# Sixteen Variants of a Nanobody Against Adenosylmethionine Decarboxylase

The surface this nanobody covered on adenosylmethionine decarboxylase combined strands bearing aromatic side chains, a short helical stretch and several loops carrying glutamates. All structures and binding effects described here came from computation, not from experiment.

Target sequence: MQGLHLIADLYQCECNPKFLLDRDVLESKCVQFCQDAGLTPLGAYFYQFTHDTGEQAGVTGTVVLAESHVAIHTWPETGAVTLDIYVCNFSRDNSDRARAVYDKLVAMLKPGQIQAQDIMRGELPLAAAA

Starting nanobody: EVQLVESGGGLVQPGGSLRLSCAASGFTGSIRRMAWYRQAPGKGRELVAGIYGGTFPRYADSVKGRFTISRDNAKNTLYLQMNSLRPEDTAVYYCAAVEPPSGSPFVGTRYWGQGTLVTVSS

Computed backbone of the complex, before any changes:
């Protein structure tokens, strides 16, 4: 099974703070971007971190897709976001769909710097005849 | 040398008003989160109001509608307008700010001021 795994660290995000702070807003956007890209969300779980003082301290979450996932974690104190998008690539359309989700998230979060990698998953070498 | 210097505390009668200020200096990175906390005698330090980015305020339920947090990003100064003060608002008020440690883009360090006393008494 081959797949594309996009991983990225976004730094100094200058977006509307609600995208870094609020669980329900971030979840809604992540699910929406997956649907708009033609992926199939099966479910989502997003958790609202709070400081002991009640302040919103960030969000972590995942969208479960039919053959993959989106995971995201926000770090509002520094304006950072870590994310990964994995799709099982039975066709080129899933890789393009994953990149579309990535592009929408980056456009929304408005990072000042990005460190990103593309990783191919599930490639097996050709086996010798047994 | 991060410094947070509060001012504007004092003695005031119930129903009165005070405006607290906090001047922030010595930060090497962007300050995204600032807040006012308070500590009454024998109690823990509690959030009064926080603000993220200068436009995204949050308030403790006990002060909603009476207190207003604001921030002047150009002056790096945090304010707390306190109206309709009550005896239970009596506390030392602390300014707090979060800055990332050197070399870590994810975790911030919370810094505290020395505090300013607010006494609400008839």
């Amino acid at each position: 099974m081959q797949g594309l795994h996009l991983i990225a660290d976004l730094y100094q995000c200058e977006c509307n703070p609600k995208f870094l702070l609020d669980r329900d807003v971030l979840e809604s956007k992540c699910v929406q971007f997956c649907q708009d890209a033609g992926l199939t969300p099966l479910g989502a779980y997003f958790y609202q971190f709070t400081h002991d003082t009640g302040e919103q301290a960030g969000v972590t979450g995942t969208v479960v897709l039919a053959e993959s996932h989106v995971a995201i974690h926000t770090w509002p104190e520094t304006g950072a976001v870590t994310l990964d998008i994995y799709v099982c690539n039975f066709s080129r359309d899933n890789s393009d769909r994953a990149r579309a989700v990535y592009d929408k998230l980056v456009a929304m979060l408005k990072p000042g710097q990005i460190q990103a990698q593309d990783i191919m998953r599930g490639e097996l070498p050709l086996a010798a005849a047994a | 040398e991060v410094q947070l210097v509060e001012s504007g505390g004092g003695l005031v009668q119930p129903g009165g008003s005070l405006r607290l200020s906090c001047a922030a200096s010595g930060f090497t990175g962007s300050i995204r989160r600032m807040a006012w906390y308070r500590q009454a005698p024998g109690k823990g330090r509690e959030l009064v109001a926080g603000i993220y980015g200068g436009t995204f305020p949050r308030y403790a339920d006990s002060v909603k509608g009476r207190f207003t947090i604001s921030r002047d990003n150009a002056k790096n100064t945090l304010y707390l307008q306190m109206n309709s003060l009550r005896p239970e608002d009596t506390a030392v008020y602390y300014c707090a700010a979060v800055e990332p440690p050197s070399g870590s883009p994810f975790v911030g360090t919370r810094y505290w001021g020395q505090g300013t006393l607010v006494t609400v008494s008839s």

Residues are numbered sequentially along each chain, without an antibody numbering scheme. Each step made one or two substitutions in the incumbent, the best design up to that point, and was compared with it.

## Step 1: G29F

Gly29, in the binder's CDR1 loop, had no steady contact with the target. With phenylalanine there, the design ranked far worse and could not be placed confidently on the target. No lost contact explained this, though the loop may have needed glycine's small size or flexibility.

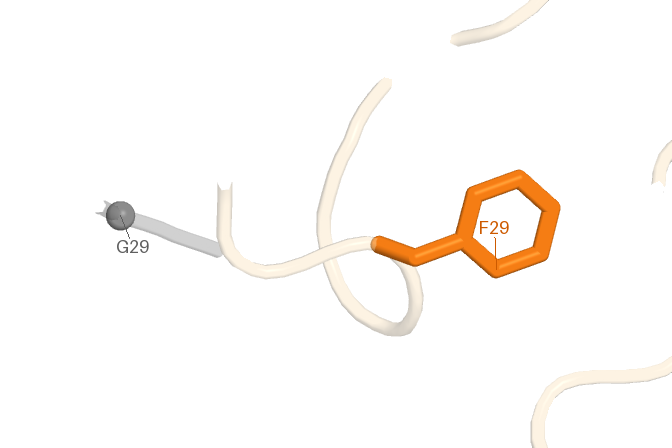
G29F laid onto the earlier pose, with the old side chain gray and the new one orange; target residues, blue in close-ups, are too distant to appear here. Each close-up shows one of several predicted models, with close polar atoms joined by dashes; the discussion ignores those that don't recur across predictions.

## Step 2: G50K and Y52S

In CDR2, Gly50 grazed the target's Glu55, while Tyr52 lay against its Pro17, Leu21 and Pro76 and hydrogen-bonded to the Pro76 backbone. The calculation strongly disfavored the pair and gave no reliable complex. Serine may have uncovered a hydrophobic patch, or lysine may have lacked room.

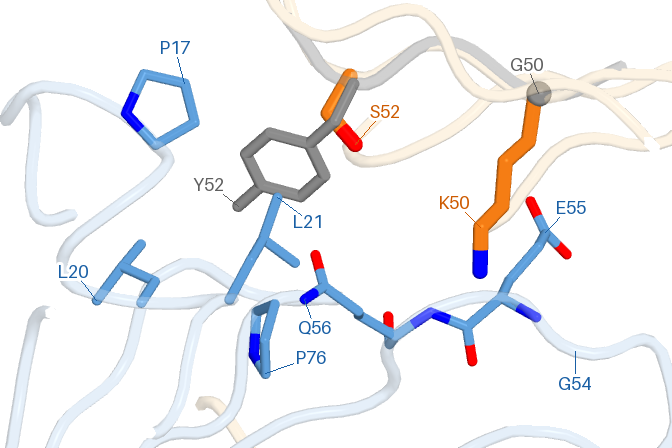
G50K and Y52S laid onto the earlier pose, near target Pro17, Leu21, Glu55 and Pro76.

## Step 3: S30R and F56L

Ser30 in CDR1 made no lasting contact, and Phe56 in CDR2 rested on the target's Pro17, Lys18 and Leu21. Together the substitutions were predicted to improve binding, and the variant became the incumbent.

Arg30 formed a hydrogen bond to target Gln12 and a salt bridge with Glu14, while Leu56 only brushed Asn16 and Pro17. Elsewhere, binder Arg58 settled against target Pro17, and binder Arg33 lost its salt bridges. The new charge pair was a plausible source of the gain, but neither substitution was tested alone.

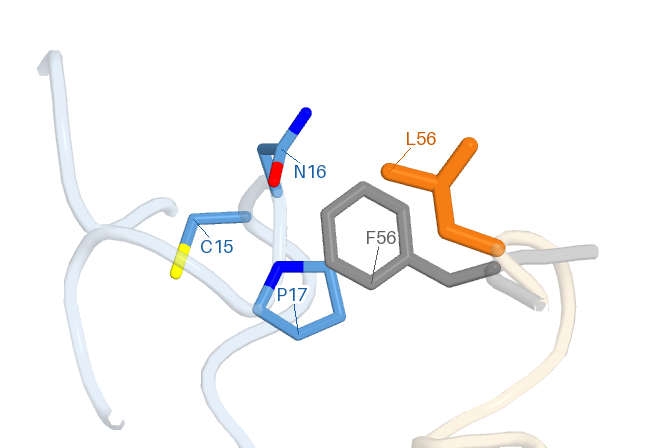
F56L, with the old binder laid onto the new pose, beside target Cys15, Asn16 and Pro17.

## Step 4: Y52F and P101N

Binder Tyr52 still covered target Pro17, Leu21 and Pro76, and Pro101 in CDR3 touched target Thr78. This variant ranked far worse, with no trustworthy binding geometry. Losing either the tyrosine hydroxyl or proline's restraint on the loop could have been responsible.

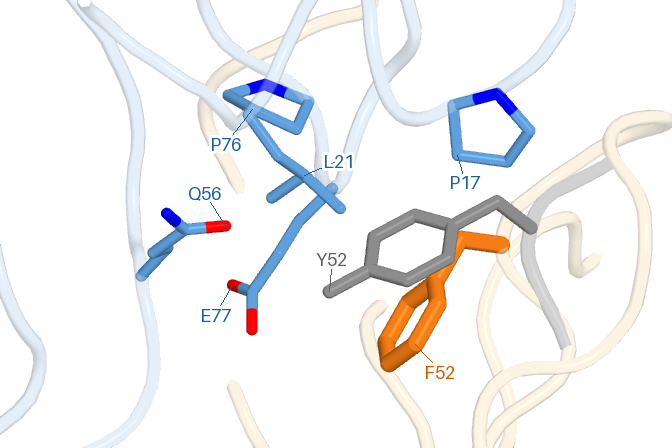
Y52F laid onto the earlier pose, near target Pro17, Leu21 and Pro76.

## Step 5: R33I

In the incumbent, Arg33 of CDR1 leaned on the target's Glu77. Isoleucine was predicted to impair binding severely, and the binder's placement became uncertain. A branched, nonpolar side chain probably suited this acidic neighborhood poorly, even though the arginine had no salt bridge to lose at this stage.

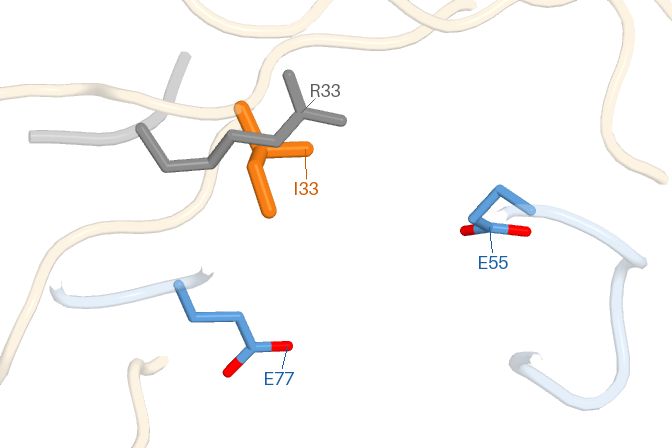
R33I beside target Glu55 and Glu77.

## Step 6: V107T

Val107 in CDR3 made light contact with the target's Trp75 and Thr78. Threonine ranked worse. It kept those light contacts, while binder Arg32 lost its hold on target Pro76 and Gly79, and binder Arg33 regained a salt bridge with Glu77. These mixed shifts gave no clear explanation, but a hydroxyl may have been less welcome than a methyl beside tryptophan.

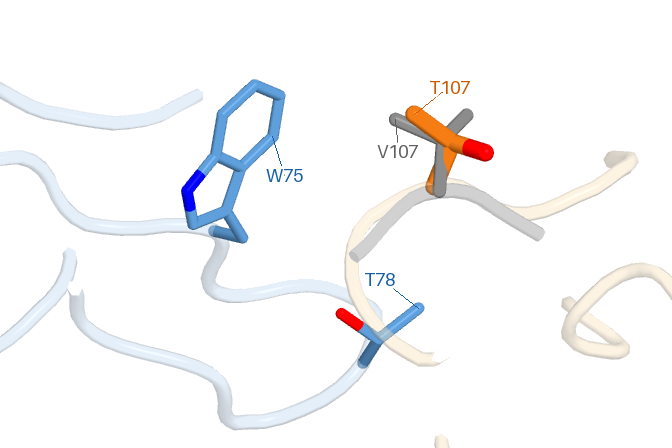
V107T beside target Trp75 and Thr78.

## Step 7: R32Y

Arg32 in CDR1 hydrogen-bonded to the target backbone at Cys13 and Pro76, paired with Glu14 and touched Thr78 and Gly79. The calculation favored tyrosine, which was carried forward.

Tyr32 kept the bond to Cys13 and nestled against target Gln12, Cys13, Pro76, Thr78 and Gly79. Next door, binder Arg33 recovered salt bridges with Glu55 and Glu77. The ring likely filled the space between two target loops better, and with binder Arg30 already engaging Glu14, the old charge may have been dispensable.

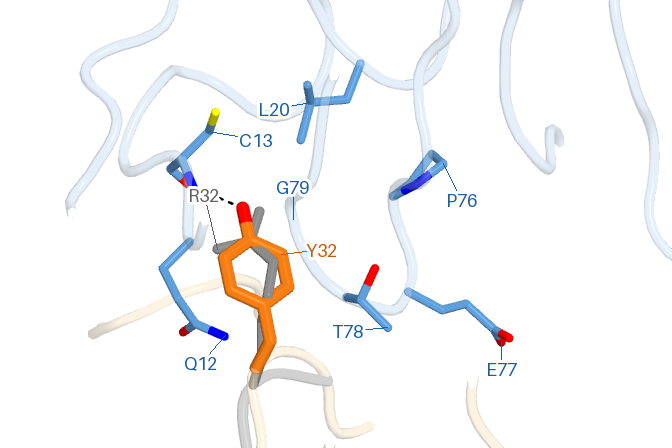
R32Y among target Gln12, Cys13, Pro76, Thr78 and Gly79.

## Step 8: Y32H

Binder Tyr32 now spanned the target loops bearing Cys13 and Thr78. Histidine in its place was predicted to impair binding. It touched only Glu77, Thr78 and Gly79, suggesting that the smaller ring could not reach Cys13 as tyrosine and arginine had.

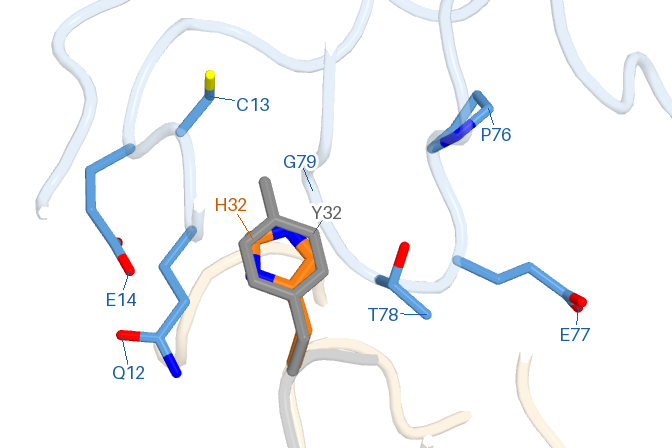
Y32H with target Gln12, Cys13, Glu77, Thr78 and Gly79.

## Step 9: F106M and R110Y

In CDR3, Phe106 sat on the target's Asp9, Tyr11, Trp75, Ala80 and Thr82, with its backbone bonded to Thr78. Binder Arg110 hydrogen-bonded to target His51 and paired with Glu55 and Glu77. The double substitution ranked worse.

Met106 retained the same partners, Tyr110 touched and hydrogen-bonded to Glu77, and binder Tyr32 slipped off Pro76. Flexible methionine may have matched the aromatic surface less well than a flat ring, although its effect could not be separated from that of R110Y.

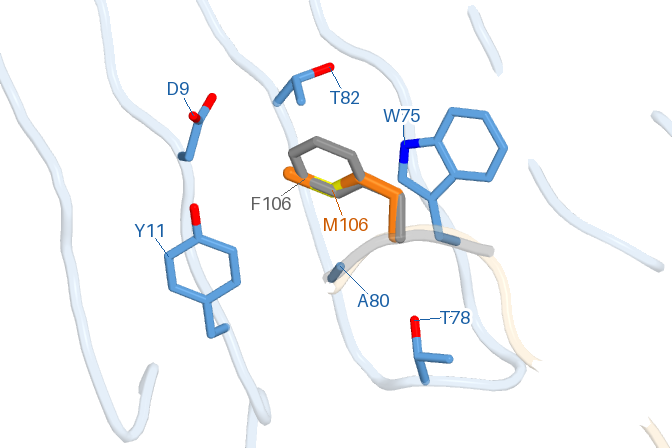
F106M against target Asp9, Tyr11, Trp75, Thr78, Ala80 and Thr82.

## Step 10: Y32T and V98I

Binder Tyr32 linked target Cys13 with the loop around Thr78, and Val98 in CDR3 pressed on target Glu77. Changing both was strongly disfavored, leaving no dependable model of the complex. Threonine was probably too short to span the loops, though isoleucine's extra bulk could also have contributed.

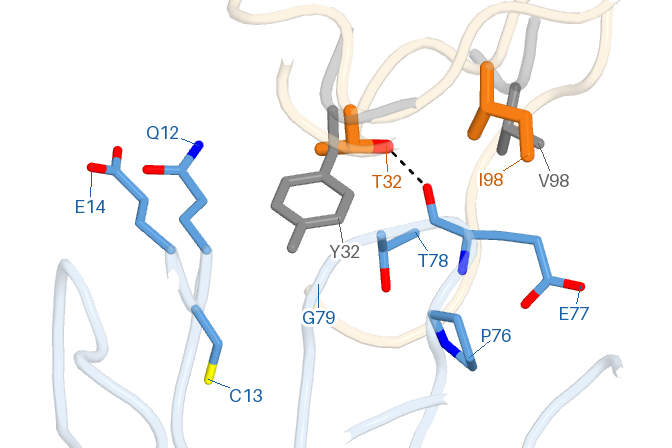
Y32T and V98I near target Cys13, Pro76, Glu77 and Thr78.

## Step 11: G108D

Gly108 in CDR3 just reached the target's Thr78. The aspartate variant ranked far worse and found no convincing position on the target. It may have crowded the loop or brought a negative charge too close to target Glu77.

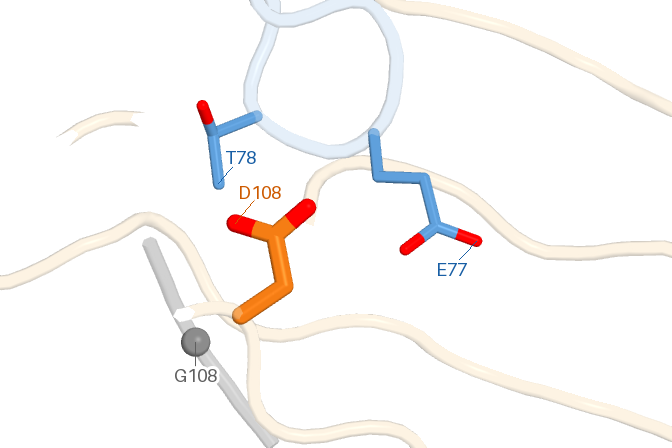
G108D laid onto the earlier pose, beside target Glu77 and Thr78.

## Step 12: G53R

Gly53 in CDR2 skimmed the target's Glu14. The calculation disfavored arginine here. Arg53 hydrogen-bonded to target Gln12 and formed a salt bridge with Glu14, but binder Arg30 lost those same interactions, and the backbone of binder Gly54 let go of Glu14. The new arginine apparently competed for partners that were already engaged.

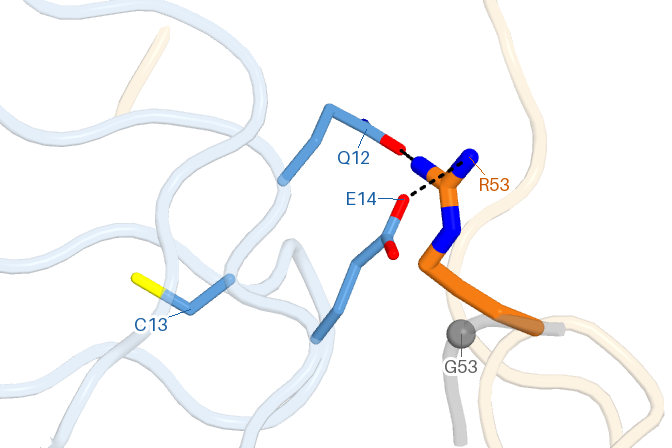
G53R beside target Gln12, Cys13 and Glu14.

## Step 13: V107I

Binder Val107 remained in glancing contact with target Trp75 and Thr78. Isoleucine ranked about the same, so the incumbent kept valine. Ile107 rested more fully on Trp75 without a clear benefit. Taken with the threonine result, this suggested that nonpolar character mattered more than a little extra size.

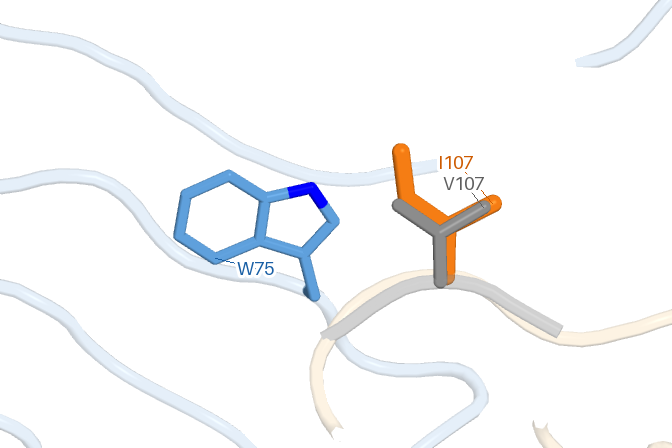
V107I beside target Trp75.

## Step 14: R33N and P105N

Binder Arg33 formed salt bridges with target Glu55 and Glu77, and Pro105 in CDR3 lay against target Tyr11. The two asparagines were predicted to impair binding greatly, and no credible arrangement emerged. Losing arginine's charge and reach would fit the R33I result, but removing a rigid proline from an aromatic neighbor may also have been costly.

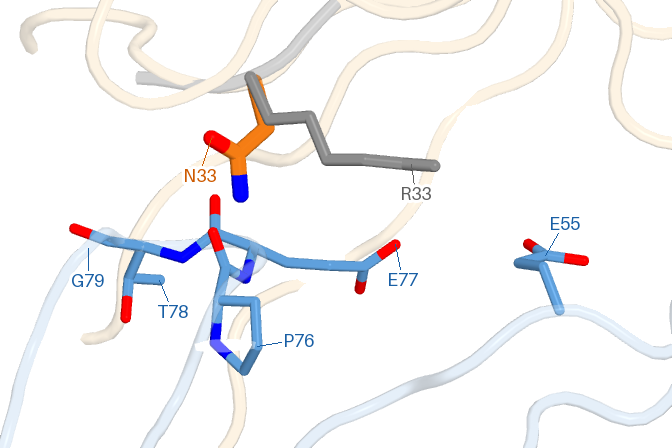
R33N laid onto the earlier pose, near target Glu55 and Glu77.

## Step 15: R110Q

Binder Arg110 engaged the target's His51, Glu55 and Glu77. Glutamine left predicted binding essentially unchanged and was not kept.

Gln110 had no steady partner, and binder Arg33 lost its bridge to Glu77, while binder Thr55 gained packing and a hydrogen bond at target Cys15. That gain may have compensated, or the salt bridges may have been worth little after the cost of stripping water from the charges.

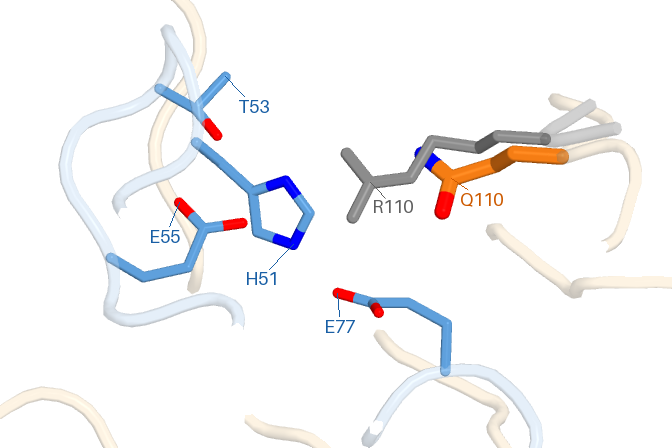
R110Q near target His51, Thr53, Glu55 and Glu77.

## Step 16: L56H and R58I

In CDR2, Leu56 touched the target's Pro17, and Arg58 lay against both Pro17 and Leu21. The pair ranked better and became the incumbent.

His56 hydrogen-bonded to the backbone of target Glu14 and contacted Cys15 and Pro17, while Ile58 kept only Pro17. A polar ring likely suited this junction of loop backbone and nonpolar surface, but the credit could not be divided between the substitutions.

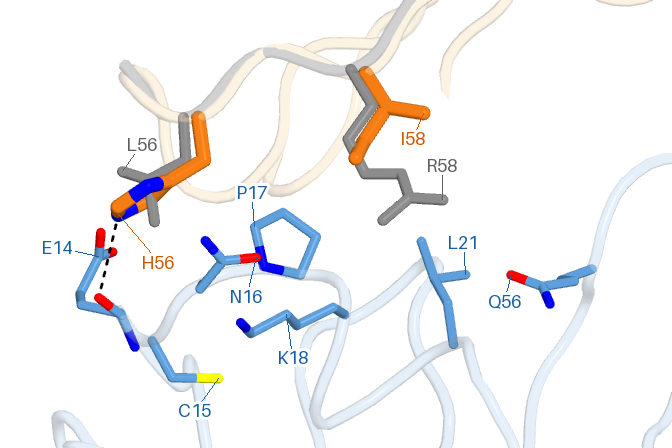
L56H and R58I near target Glu14, Cys15, Pro17 and Leu21.

## The resulting design

The best design overall came from step 16. It differed from the start by S30R, R32Y, F56H and R58I, and it ranked far better, with a confidently predicted interface.

Final sequence: EVQLVESGGGLVQPGGSLRLSCAASGFTGRIYRMAWYRQAPGKGRELVAGIYGGTHPIYADSVKGRFTISRDNAKNTLYLQMNSLRPEDTAVYYCAAVEPPSGSPFVGTRYWGQGTLVTVSS

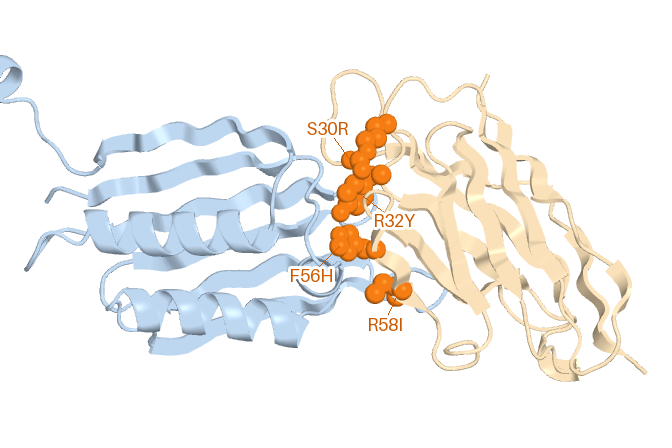
The whole final complex, with the target pale blue, the binder pale orange and side chains that differ from the start as orange spheres.

## What this target wants from a binder

In CDR1, the predictions favored tyrosine at position 32, long enough to span the target loops at Cys13 and Pro76, and arginine at 33, facing target Glu55 and Glu77. Single substitutions supported both. Arginine at 30, reaching target Gln12 and Glu14, was favored as part of a pair.

Around target Pro17, the preferred binder combination was an aromatic Tyr52, a hydrogen-bonding His56 and a nonpolar Ile58. Over target Tyr11 and Trp75, it was a hydrophobic run of Pro105, Phe106 and valine or isoleucine at 107. Apart from 107, these positions were changed only in pairs, so their individual needs remained less certain.

The calculation disfavored large or charged replacements for the binder's glycines at 29, 53 and 108, shorter side chains at 32 and 33, and a polar one at 107. Salt bridges alone were a poor guide: those of binder Arg110 could be given up with little predicted effect, while a new one from Arg53 merely displaced an existing one.